Side-chain changes in a minibinder against a T9SS domain protein

The target is the T9SS C-terminal target domain-containing protein from the Bacteroidota/Chlorobiota group.

Target sequence: MFAGTSNGVYRSTNFGINWTPSNNGMELIDVNFIAIQDTNTLFASTVDSGLYVSLDNGNSWFAFNDGLPTLKLTGVRVMGTYLYCGTNGYGVWRRPISDIVTEVNENNISEKSSDFELGQNYPNPFNPSTKIRFSIPAVTLSEVEWSLVTLKIYDVLGNEIATLINEEKPAGTYEVEFNTSSIKHFPSSGIYFYQIKCGSFIQTKKMSLLK

Starting binder sequence: DEFEKIKFNVEEVKKKIKEKLKDDPEKAKQMEKILDIFAKNNGGEVKLSDLTHVVAIVLFGPPMEPIDEEEKKQ

Predicted starting complex, target first:
Amino acid sequence: MFAGTSNGVYRSTNFGINWTPSNNGMELIDVNFIAIQDTNTLFASTVDSGLYVSLDNGNSWFAFNDGLPTLKLTGVRVMGTYLYCGTNGYGVWRRPISDIVTEVNENNISEKSSDFELGQNYPNPFNPSTKIRFSIPAVTLSEVEWSLVTLKIYDVLGNEIATLINEEKPAGTYEVEFNTSSIKHFPSSGIYFYQIKCGSFIQTKKMSLLK
Amino acid sequence: DEFEKIKFNVEEVKKKIKEKLKDDPEKAKQMEKILDIFAKNNGGEVKLSDLTHVVAIVLFGPPMEPIDEEEKKQ
Repeated sequence: MFAGTSNGVYRSTNFGINWTPSNNGMELIDVNFIAIQDTNTLFASTVDSGLYVSLDNGNSWFAFNDGLPTLKLTGVRVMGTYLYCGTNGYGVWRRPISDIVTEVNENNISEKSSDFELGQNYPNPFNPSTKIRFSIPAVTLSEVEWSLVTLKIYDVLGNEIATLINEEKPAGTYEVEFNTSSIKHFPSSGIYFYQIKCGSFIQTKKMSLLK
Repeated sequence: DEFEKIKFNVEEVKKKIKEKLKDDPEKAKQMEKILDIFAKNNGGEVKLSDLTHVVAIVLFGPPMEPIDEEEKKQ
């Protein structure tokens, strides 16, 4: 149980009987709303300091404001796979949270209303190669015969290390192989990202190389 | 998880992040602040899982955008 106050976030483990501070990363911040996404992930909106996220059940917080037109917020709420944030004077803003939020609970993030899909790589972990499947939907009202699709691989720091797809493709289901032996500077076991882009649709997943 | 005990020195990660984001110093500062927060709880080190989360959210996450007209009707 969490509460937003003029002096940050407080936590209760006994149904509101006792409250302790839970503010590492957001000192002296006037918190007006808290949204809980799962057991480890929380969002806090603040009066003057923007939006904060915790990935460790309120033990630490960091600023989370990319795209917001103001740091003066009126509220925050998780609905489905989106985070919604009210702003003072600029209306309601949102972003998806389903594909990136966490190791904690994978079963709450499978909803896609656009029919575009990026599959989890298989095998995972992999050595030296893995396969990545994706689907490009056919749209009923405007036929997308060919869409520019990019599929890129990044290291844990977000540096691009490979491009697997950079071409126009028709609607359909596809599978591409990523093989580390074809990468000039693919160094070691670790976590890597792969991201597909098709028009405005962007999805990112992670994969594990285990030599 | 086979990667749970992998950790990085936070100052080395921050140096790499600053170089990677030299054309976006505001985002570099954001990443550095976040990394310092995680390292505070872990003796100056950042766990691979935490680094992965931060990179996924800050660097690969789409920005906030205004709701569209269809959603305004809701």

Every structure and outcome here comes from computer prediction, and none has been measured in an experiment.

Q: The binder's Asn41, in helix 2, grazes target Asn24, Asn59 and Ser60, while its Ile57, in helix 3, rests against target Leu55 and Phe64. What does N41Y+I57W do?

A: It brings a large predicted loss, so the starting design remains the incumbent, the best design so far. The variant cannot be placed reliably on the target. Tryptophan may be too bulky for the space isoleucine fills, but either change could be responsible.

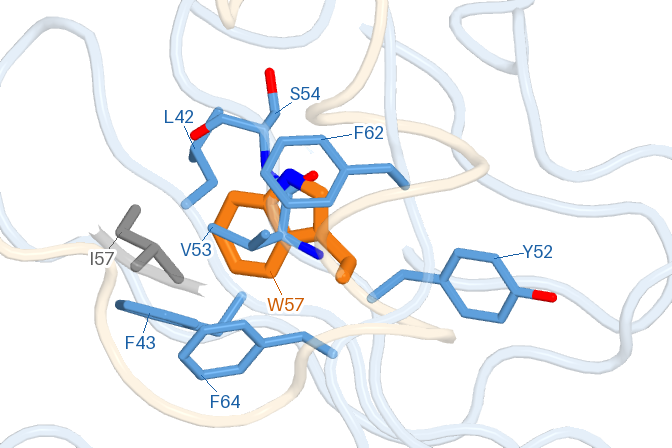
I57W, overlaid on the earlier design's pose near target Phe43, Tyr52, Phe62 and Phe64, with the old side chain gray, the new one orange and target residues blue. Each close-up shows one of several predicted models, with close polar atoms joined by dashes; the text follows the consensus of the predictions, so the two can differ.

Q: In the binder's loop after helix 3, Pro63 touches target Asp66. Its neighbour Met64 makes a backbone hydrogen bond with that aspartate and nestles among target Gly67, Leu68, Leu83, Trp93, Arg94 and Arg95. How does P63N+M64Y fare?

A: The predicted loss is large, and no dependable binding arrangement emerges. A rigid tyrosine ring may not fit where flexible methionine does, and removing proline may loosen the loop. The variant does not separate these possibilities.

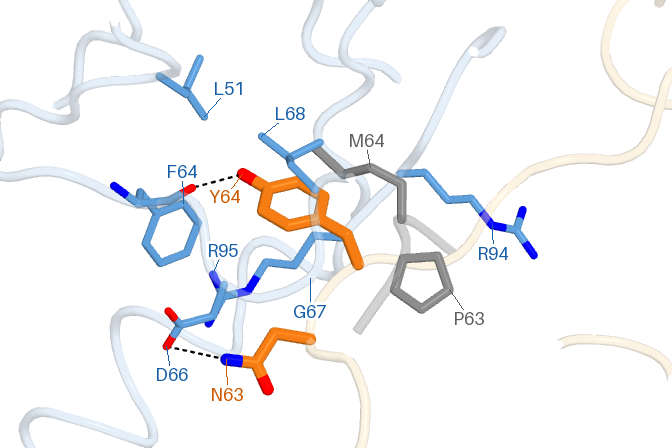
P63N+M64Y beside target Asp66, Gly67, Leu68, Arg94 and Arg95.

Q: Phe3, near the binder's N-terminus, lies against target Gly190, Ile191 and Ser208. What follows from F3L?

A: A predicted gain follows, and this variant becomes the incumbent. The leucine meets target Ser189, Gly190 and Leu210. A smaller, branched hydrophobic side chain probably settles into this patch more comfortably than a flat ring.

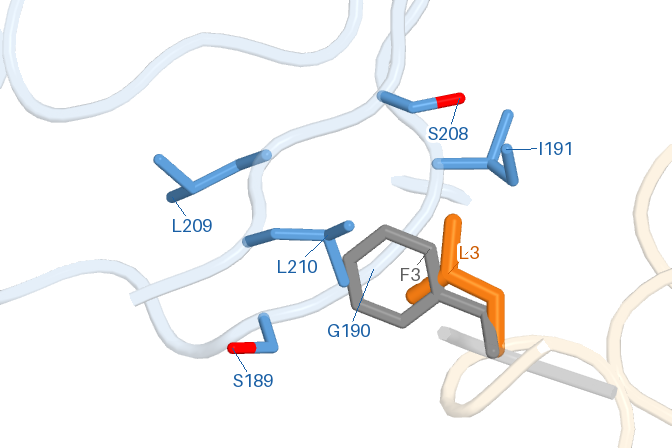
F3L among target Ser189, Gly190, Ile191, Ser208 and Leu210.

Q: Lys72, in the binder's helix 4, has no lasting contact with the target. Does K72R make a difference?

A: The prediction is essentially unchanged, and the incumbent stays. Arginine finds no steady partner either. Both side chains are long and positively charged, which probably makes them interchangeable here.

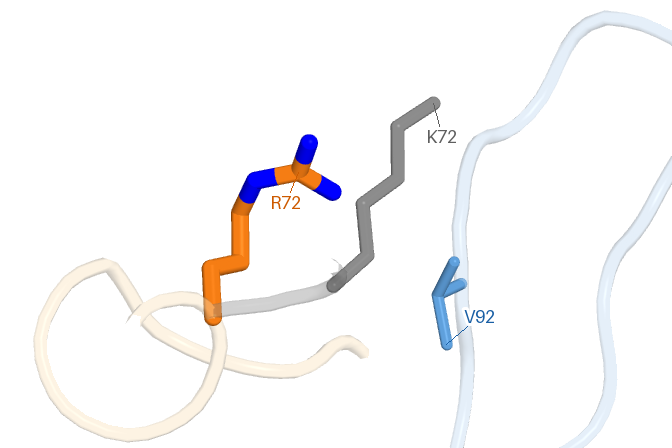
K72R near target Val92, with the old binder overlaid on the new pose.

Q: K72I gives that same binder lysine, which has no regular target partner, a hydrophobic replacement. What happens?

A: This is a predicted loss. Isoleucine also stays clear of the target, while far along the chain binder Leu3 loses touch with target Ser189. Local contacts do not explain the result. Since lysine and arginine both serve, the position may prefer a charged, helix-friendly residue to a greasy, beta-branched one.

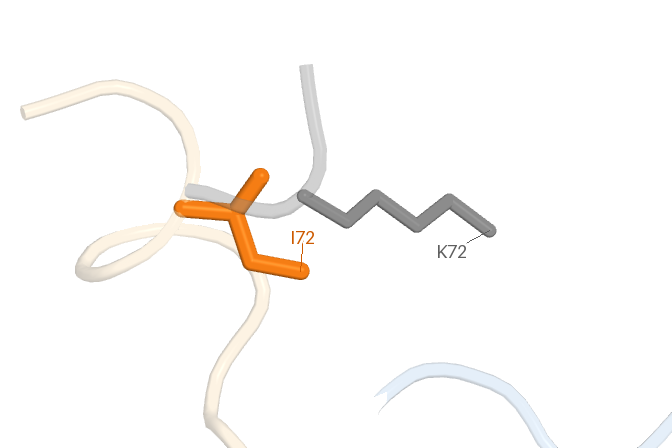
K72I, with the old binder overlaid on the new pose and no target residue near enough to draw.

Q: The binder's loop residue Glu65 holds target Arg94 through both a backbone hydrogen bond and a salt bridge. How does E65Y compare with the incumbent?

A: It registers a predicted loss. Tyrosine keeps the backbone bond but cannot form the salt bridge, and binder Lys20 also stops leaning on target Leu157. Removing the negative charge beside the arginine is the likely cost.

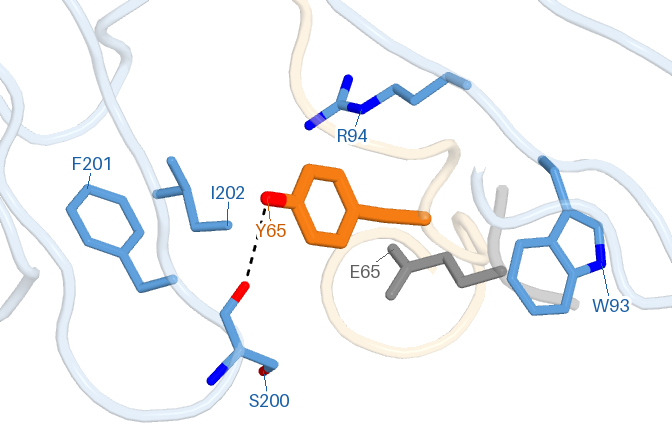
E65Y with target Trp93, Arg94, Phe201 and Ile202.

Q: In the incumbent, Ile37 of helix 2 only brushes target Gly25, Ser60 and Trp61. What comes of I37A?

A: The two designs come out about level, so the change is not kept. Alanine lightly meets target Asp56, Ser60 and Phe62, and binder His53 picks up a hydrogen bond to target Thr41. The isoleucine's bulk seems to contribute little at this edge of the interface.

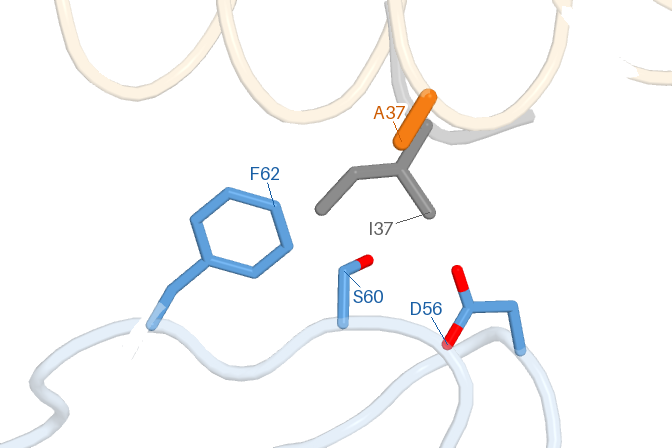
I37A near target Asp56, Ser60 and Phe62, with the old binder overlaid on the new pose.

Q: Phe60, in the binder's helix 3, sits against target Tyr154, Gly158, Phe193 and Thr204. What is the effect of F60R?

A: The effect is a large predicted loss, with no trustworthy placement of the binder. Arginine probably fails on this aromatic patch because it takes away a well-fitted ring and brings a charge that is costly to shield from water.

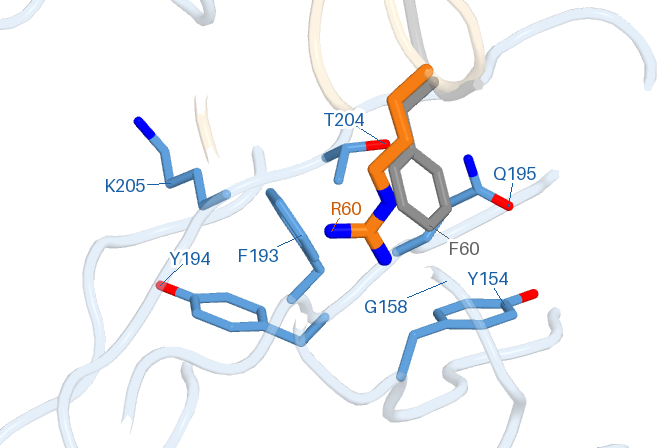
F60R, overlaid on the earlier design's pose among target Tyr154, Gly158, Phe193 and Thr204.

Q: Binder Leu3 contacts target Ser189, Gly190 and Leu210, and binder Glu65 pairs with target Arg94. Where does L3Y+E65W lead?

A: It leads to a large predicted loss and a complex too uncertain to read contacts from. The variant restores a ring where leucine outdid phenylalanine, and it removes the same charge as E65Y. Both changes plausibly hurt, though their shares are unknown.

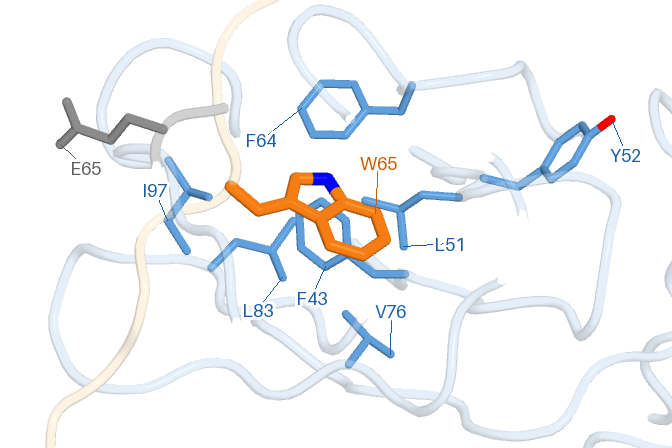
E65W, overlaid on the earlier design's pose, with target Phe43, Leu51, Tyr52, Phe64 and Leu83.

Q: Gly61, just past the binder's helix 3, makes only glancing contact with target Arg95. How does G61V turn out?

A: It yields a predicted gain and joins F3L in the incumbent. Valine presses against target Phe64 and Arg95, and its backbone hydrogen-bonds to that arginine. Elsewhere, binder Phe38, Pro62 and Met64 gain contacts with target Asp56, Ile202 and Cys85, respectively. Valine probably fills a gap that glycine leaves open, and may also steady the loop.

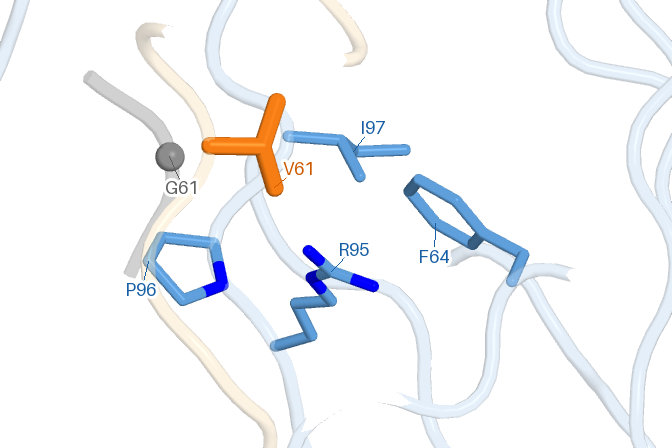
G61V beside target Phe64, Arg95, Pro96 and Ile97.

Q: In the binder's helix 3, Thr52 touches target Ile191 and Phe193, and Ala56, a turn along, touches target Ile100 and Phe193. What does T52A+A56F produce?

A: The pair produces a predicted gain, and both changes are carried forward. The new alanine keeps contact with target Ile191, while the phenylalanine reaches target Ile97, Phe193 and Thr204. The ring may cover this largely hydrophobic surface more fully, with its smaller neighbour making room, but neither change can be credited alone.

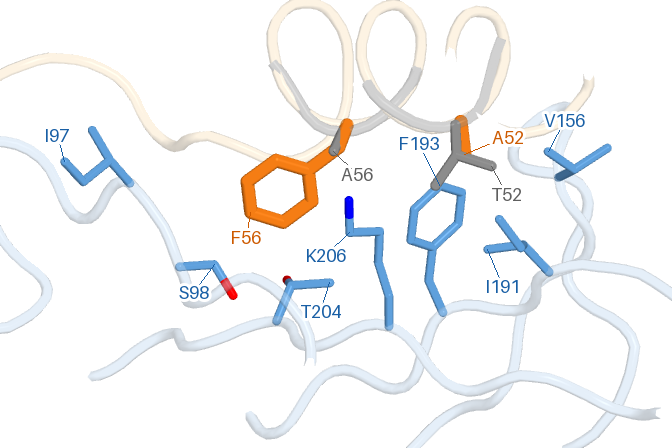
T52A+A56F facing target Ile97, Ile191, Phe193 and Thr204.

Q: Leu21, in the binder's helix 1, has no consistent target contact, whereas its Glu71, in helix 4, forms a salt bridge with target Arg94. What about L21H+E71D?

A: There is no clear predicted difference, and the incumbent stands. Histidine hydrogen-bonds to the backbone of target Leu157 and touches target Gly158, while the shorter aspartate loses the salt bridge. Binder Ile17 now meets target Leu157, and binder Lys20 trades its hold on target Leu157 and Gly158 for contact with Asn159. The new and lost interactions may cancel, or each may matter little.

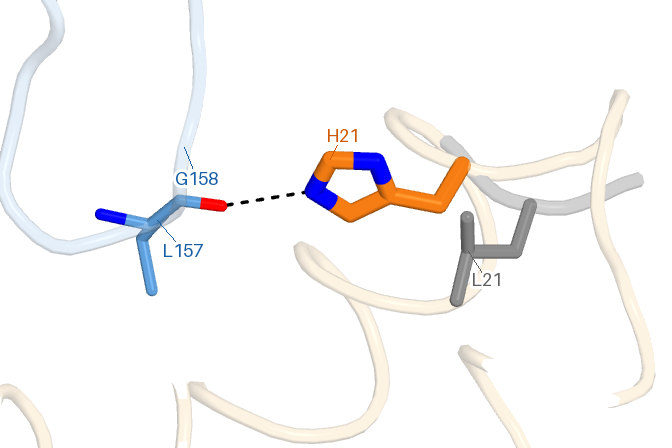
L21H next to target Leu157 and Gly158.

Q: Binder Lys16, in helix 1, leans on target Leu157, and binder Val55, in helix 3, lies against target Val156, Leu157 and Phe193. How does K16E+V55T do?

A: It roughly ties with the incumbent and is set aside. Glutamate still touches target Leu157, suggesting that this contact depends on the side chain's carbon stem more than its charge. Threonine retains valine's contacts and adds a hydrogen bond to the backbone of target Val156.

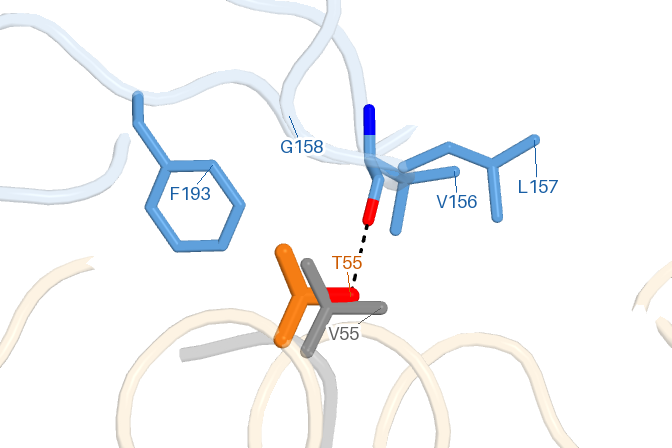
V55T with target Val156, Leu157, Gly158 and Phe193.

Q: What happens with V55T alone, changing only the binder valine that faces target Val156, Leu157 and Phe193?

A: The predicted effect is neutral, so valine stays. Threonine again keeps those contacts and bonds to the backbone of target Val156. It has nearly valine's shape, and the new bond may only repay the cost of taking its hydroxyl out of water. The result also suggests that K16E was not masking a benefit.

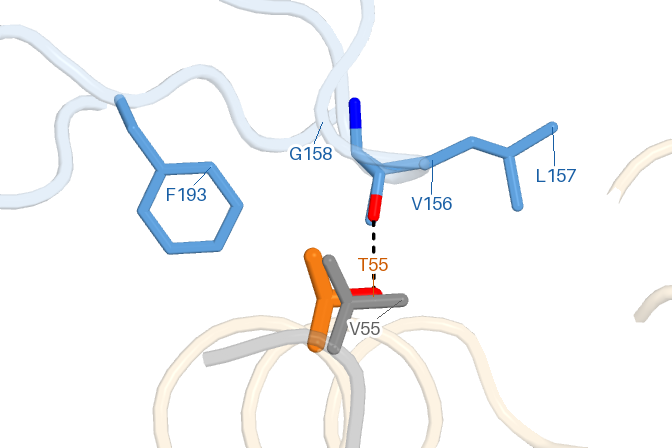
V55T as a single change, near target Val156, Leu157, Gly158 and Phe193.

Q: Lys20, in the binder's helix 1, lies along target Leu157 and Gly158 and hydrogen-bonds to the glycine's backbone. Binder Val55 touches the same target loop. What does K20R+V55T give?

A: It gives neither a predicted gain nor a loss, and is not adopted. Arginine keeps the bond to target Gly158 but shifts from target Leu157 to Asn159, where it adds a hydrogen bond. Threonine behaves as before, and binder Glu71 settles against target Arg94. The added polar bonds probably offer little over bonds to water.

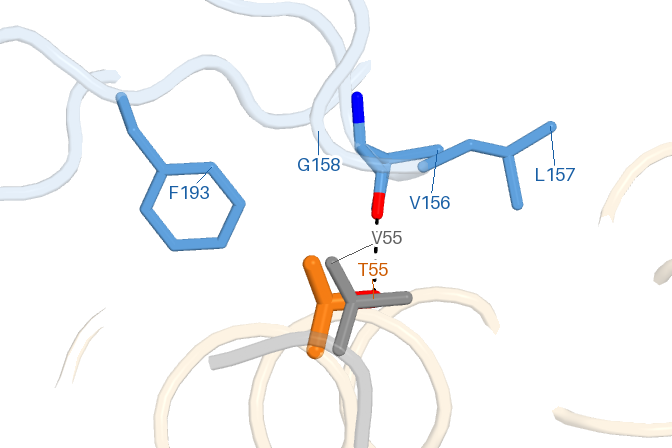
The V55T change of K20R+V55T, beside target Val156, Leu157, Gly158 and Phe193.

Q: The binder's loop residue Pro62 rests on target Pro96 and Ile202, with its backbone hydrogen-bonded to target Arg95. How does P62F fare?

A: A predicted loss results. Phenylalanine preserves the bond and the contact with target Ile202 but gives up target Pro96, although binder Met64 gains contact with target Leu83. Proline's compact ring probably both fits this surface and holds the loop in a useful shape.

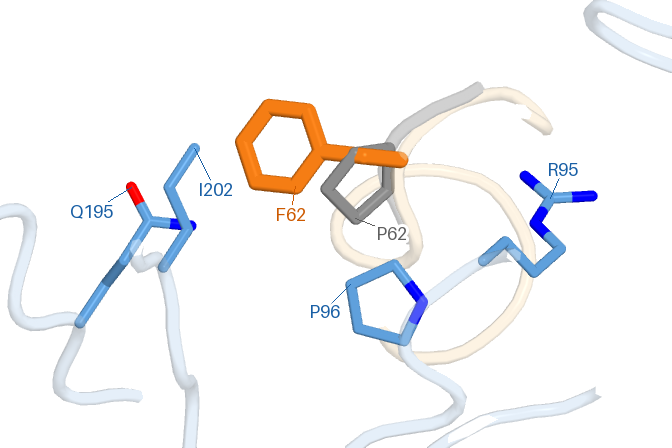
P62F among target Arg95, Pro96, Gln195 and Ile202.

Q: What does K20R do by itself, replacing the binder lysine that lies on target Leu157 and bonds to target Gly158?

A: The prediction hardly moves, and lysine is retained. Arginine keeps the backbone bond and touches target Gly158 and Asn159, while binder Ile67 and Glu71 add contacts with target Trp93 and Arg94, respectively. Either long, positive side chain seems able to serve this target loop.

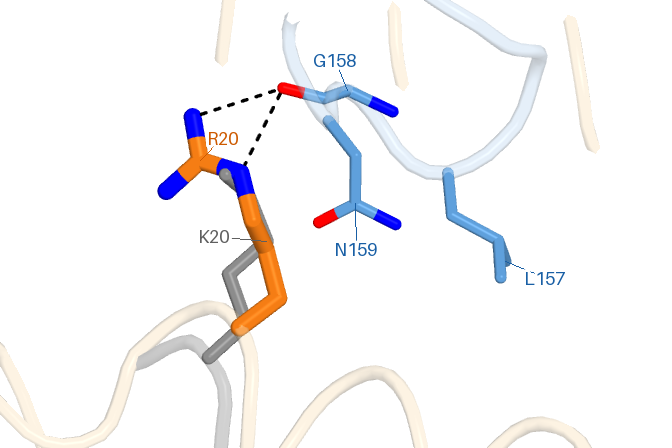
K20R alongside target Leu157, Gly158 and Asn159.

The best design overall carries F3L+T52A+A56F+G61V. It shows a large predicted gain over the start, and its interface is modelled with confidence.

Final binder sequence: DELEKIKFNVEEVKKKIKEKLKDDPEKAKQMEKILDIFAKNNGGEVKLSDLAHVVFIVLFVPPMEPIDEEEKKQ

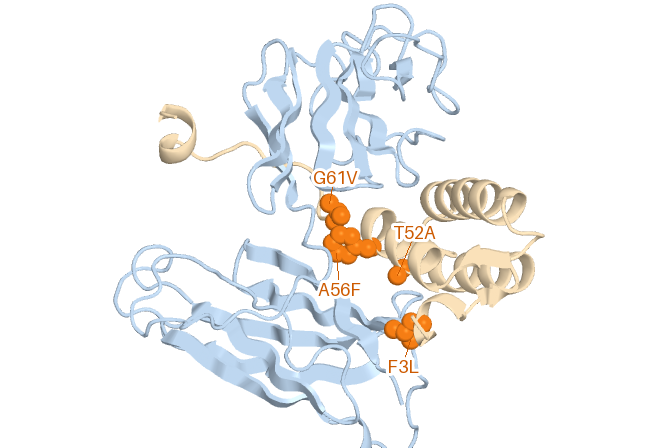
The whole final complex, with the target pale blue, the binder pale orange and the side chains of F3L+T52A+A56F+G61V as orange spheres.

The predictions favor a binder whose helix 3 presents a hydrophobic face to the target. Binder Phe60 covers target Tyr154 and Phe193, and the binder's pairing of small Ala52 with aromatic Phe56 suits the adjoining surface. Binder Ile57 meets target Leu55 and Phe64, while binder position 55 accepts valine or the similarly shaped threonine. At binder position 3, leucine is preferred to phenylalanine.

They also favor a closely fitted loop after that helix, with valine at binder position 61, proline at 62 and glutamate at 65 to pair with target Arg94. Binder Met64, Glu65 and Ile67 tie this loop to the target through backbone hydrogen bonds.

The changes they disfavor in the binder are arginine at 60, aromatic replacements at 62 or 65, and isoleucine in place of a positive residue at 72. Large rings at 57 and 64 are suspect too, though each appears only alongside another change. Trimming binder position 37 or adding hydrogen bonds to the target loop from Val156 to Asn159 leaves predicted binding about the same. The predicted gains all come from variants that adjust the size and shape of hydrophobic side chains at the interface.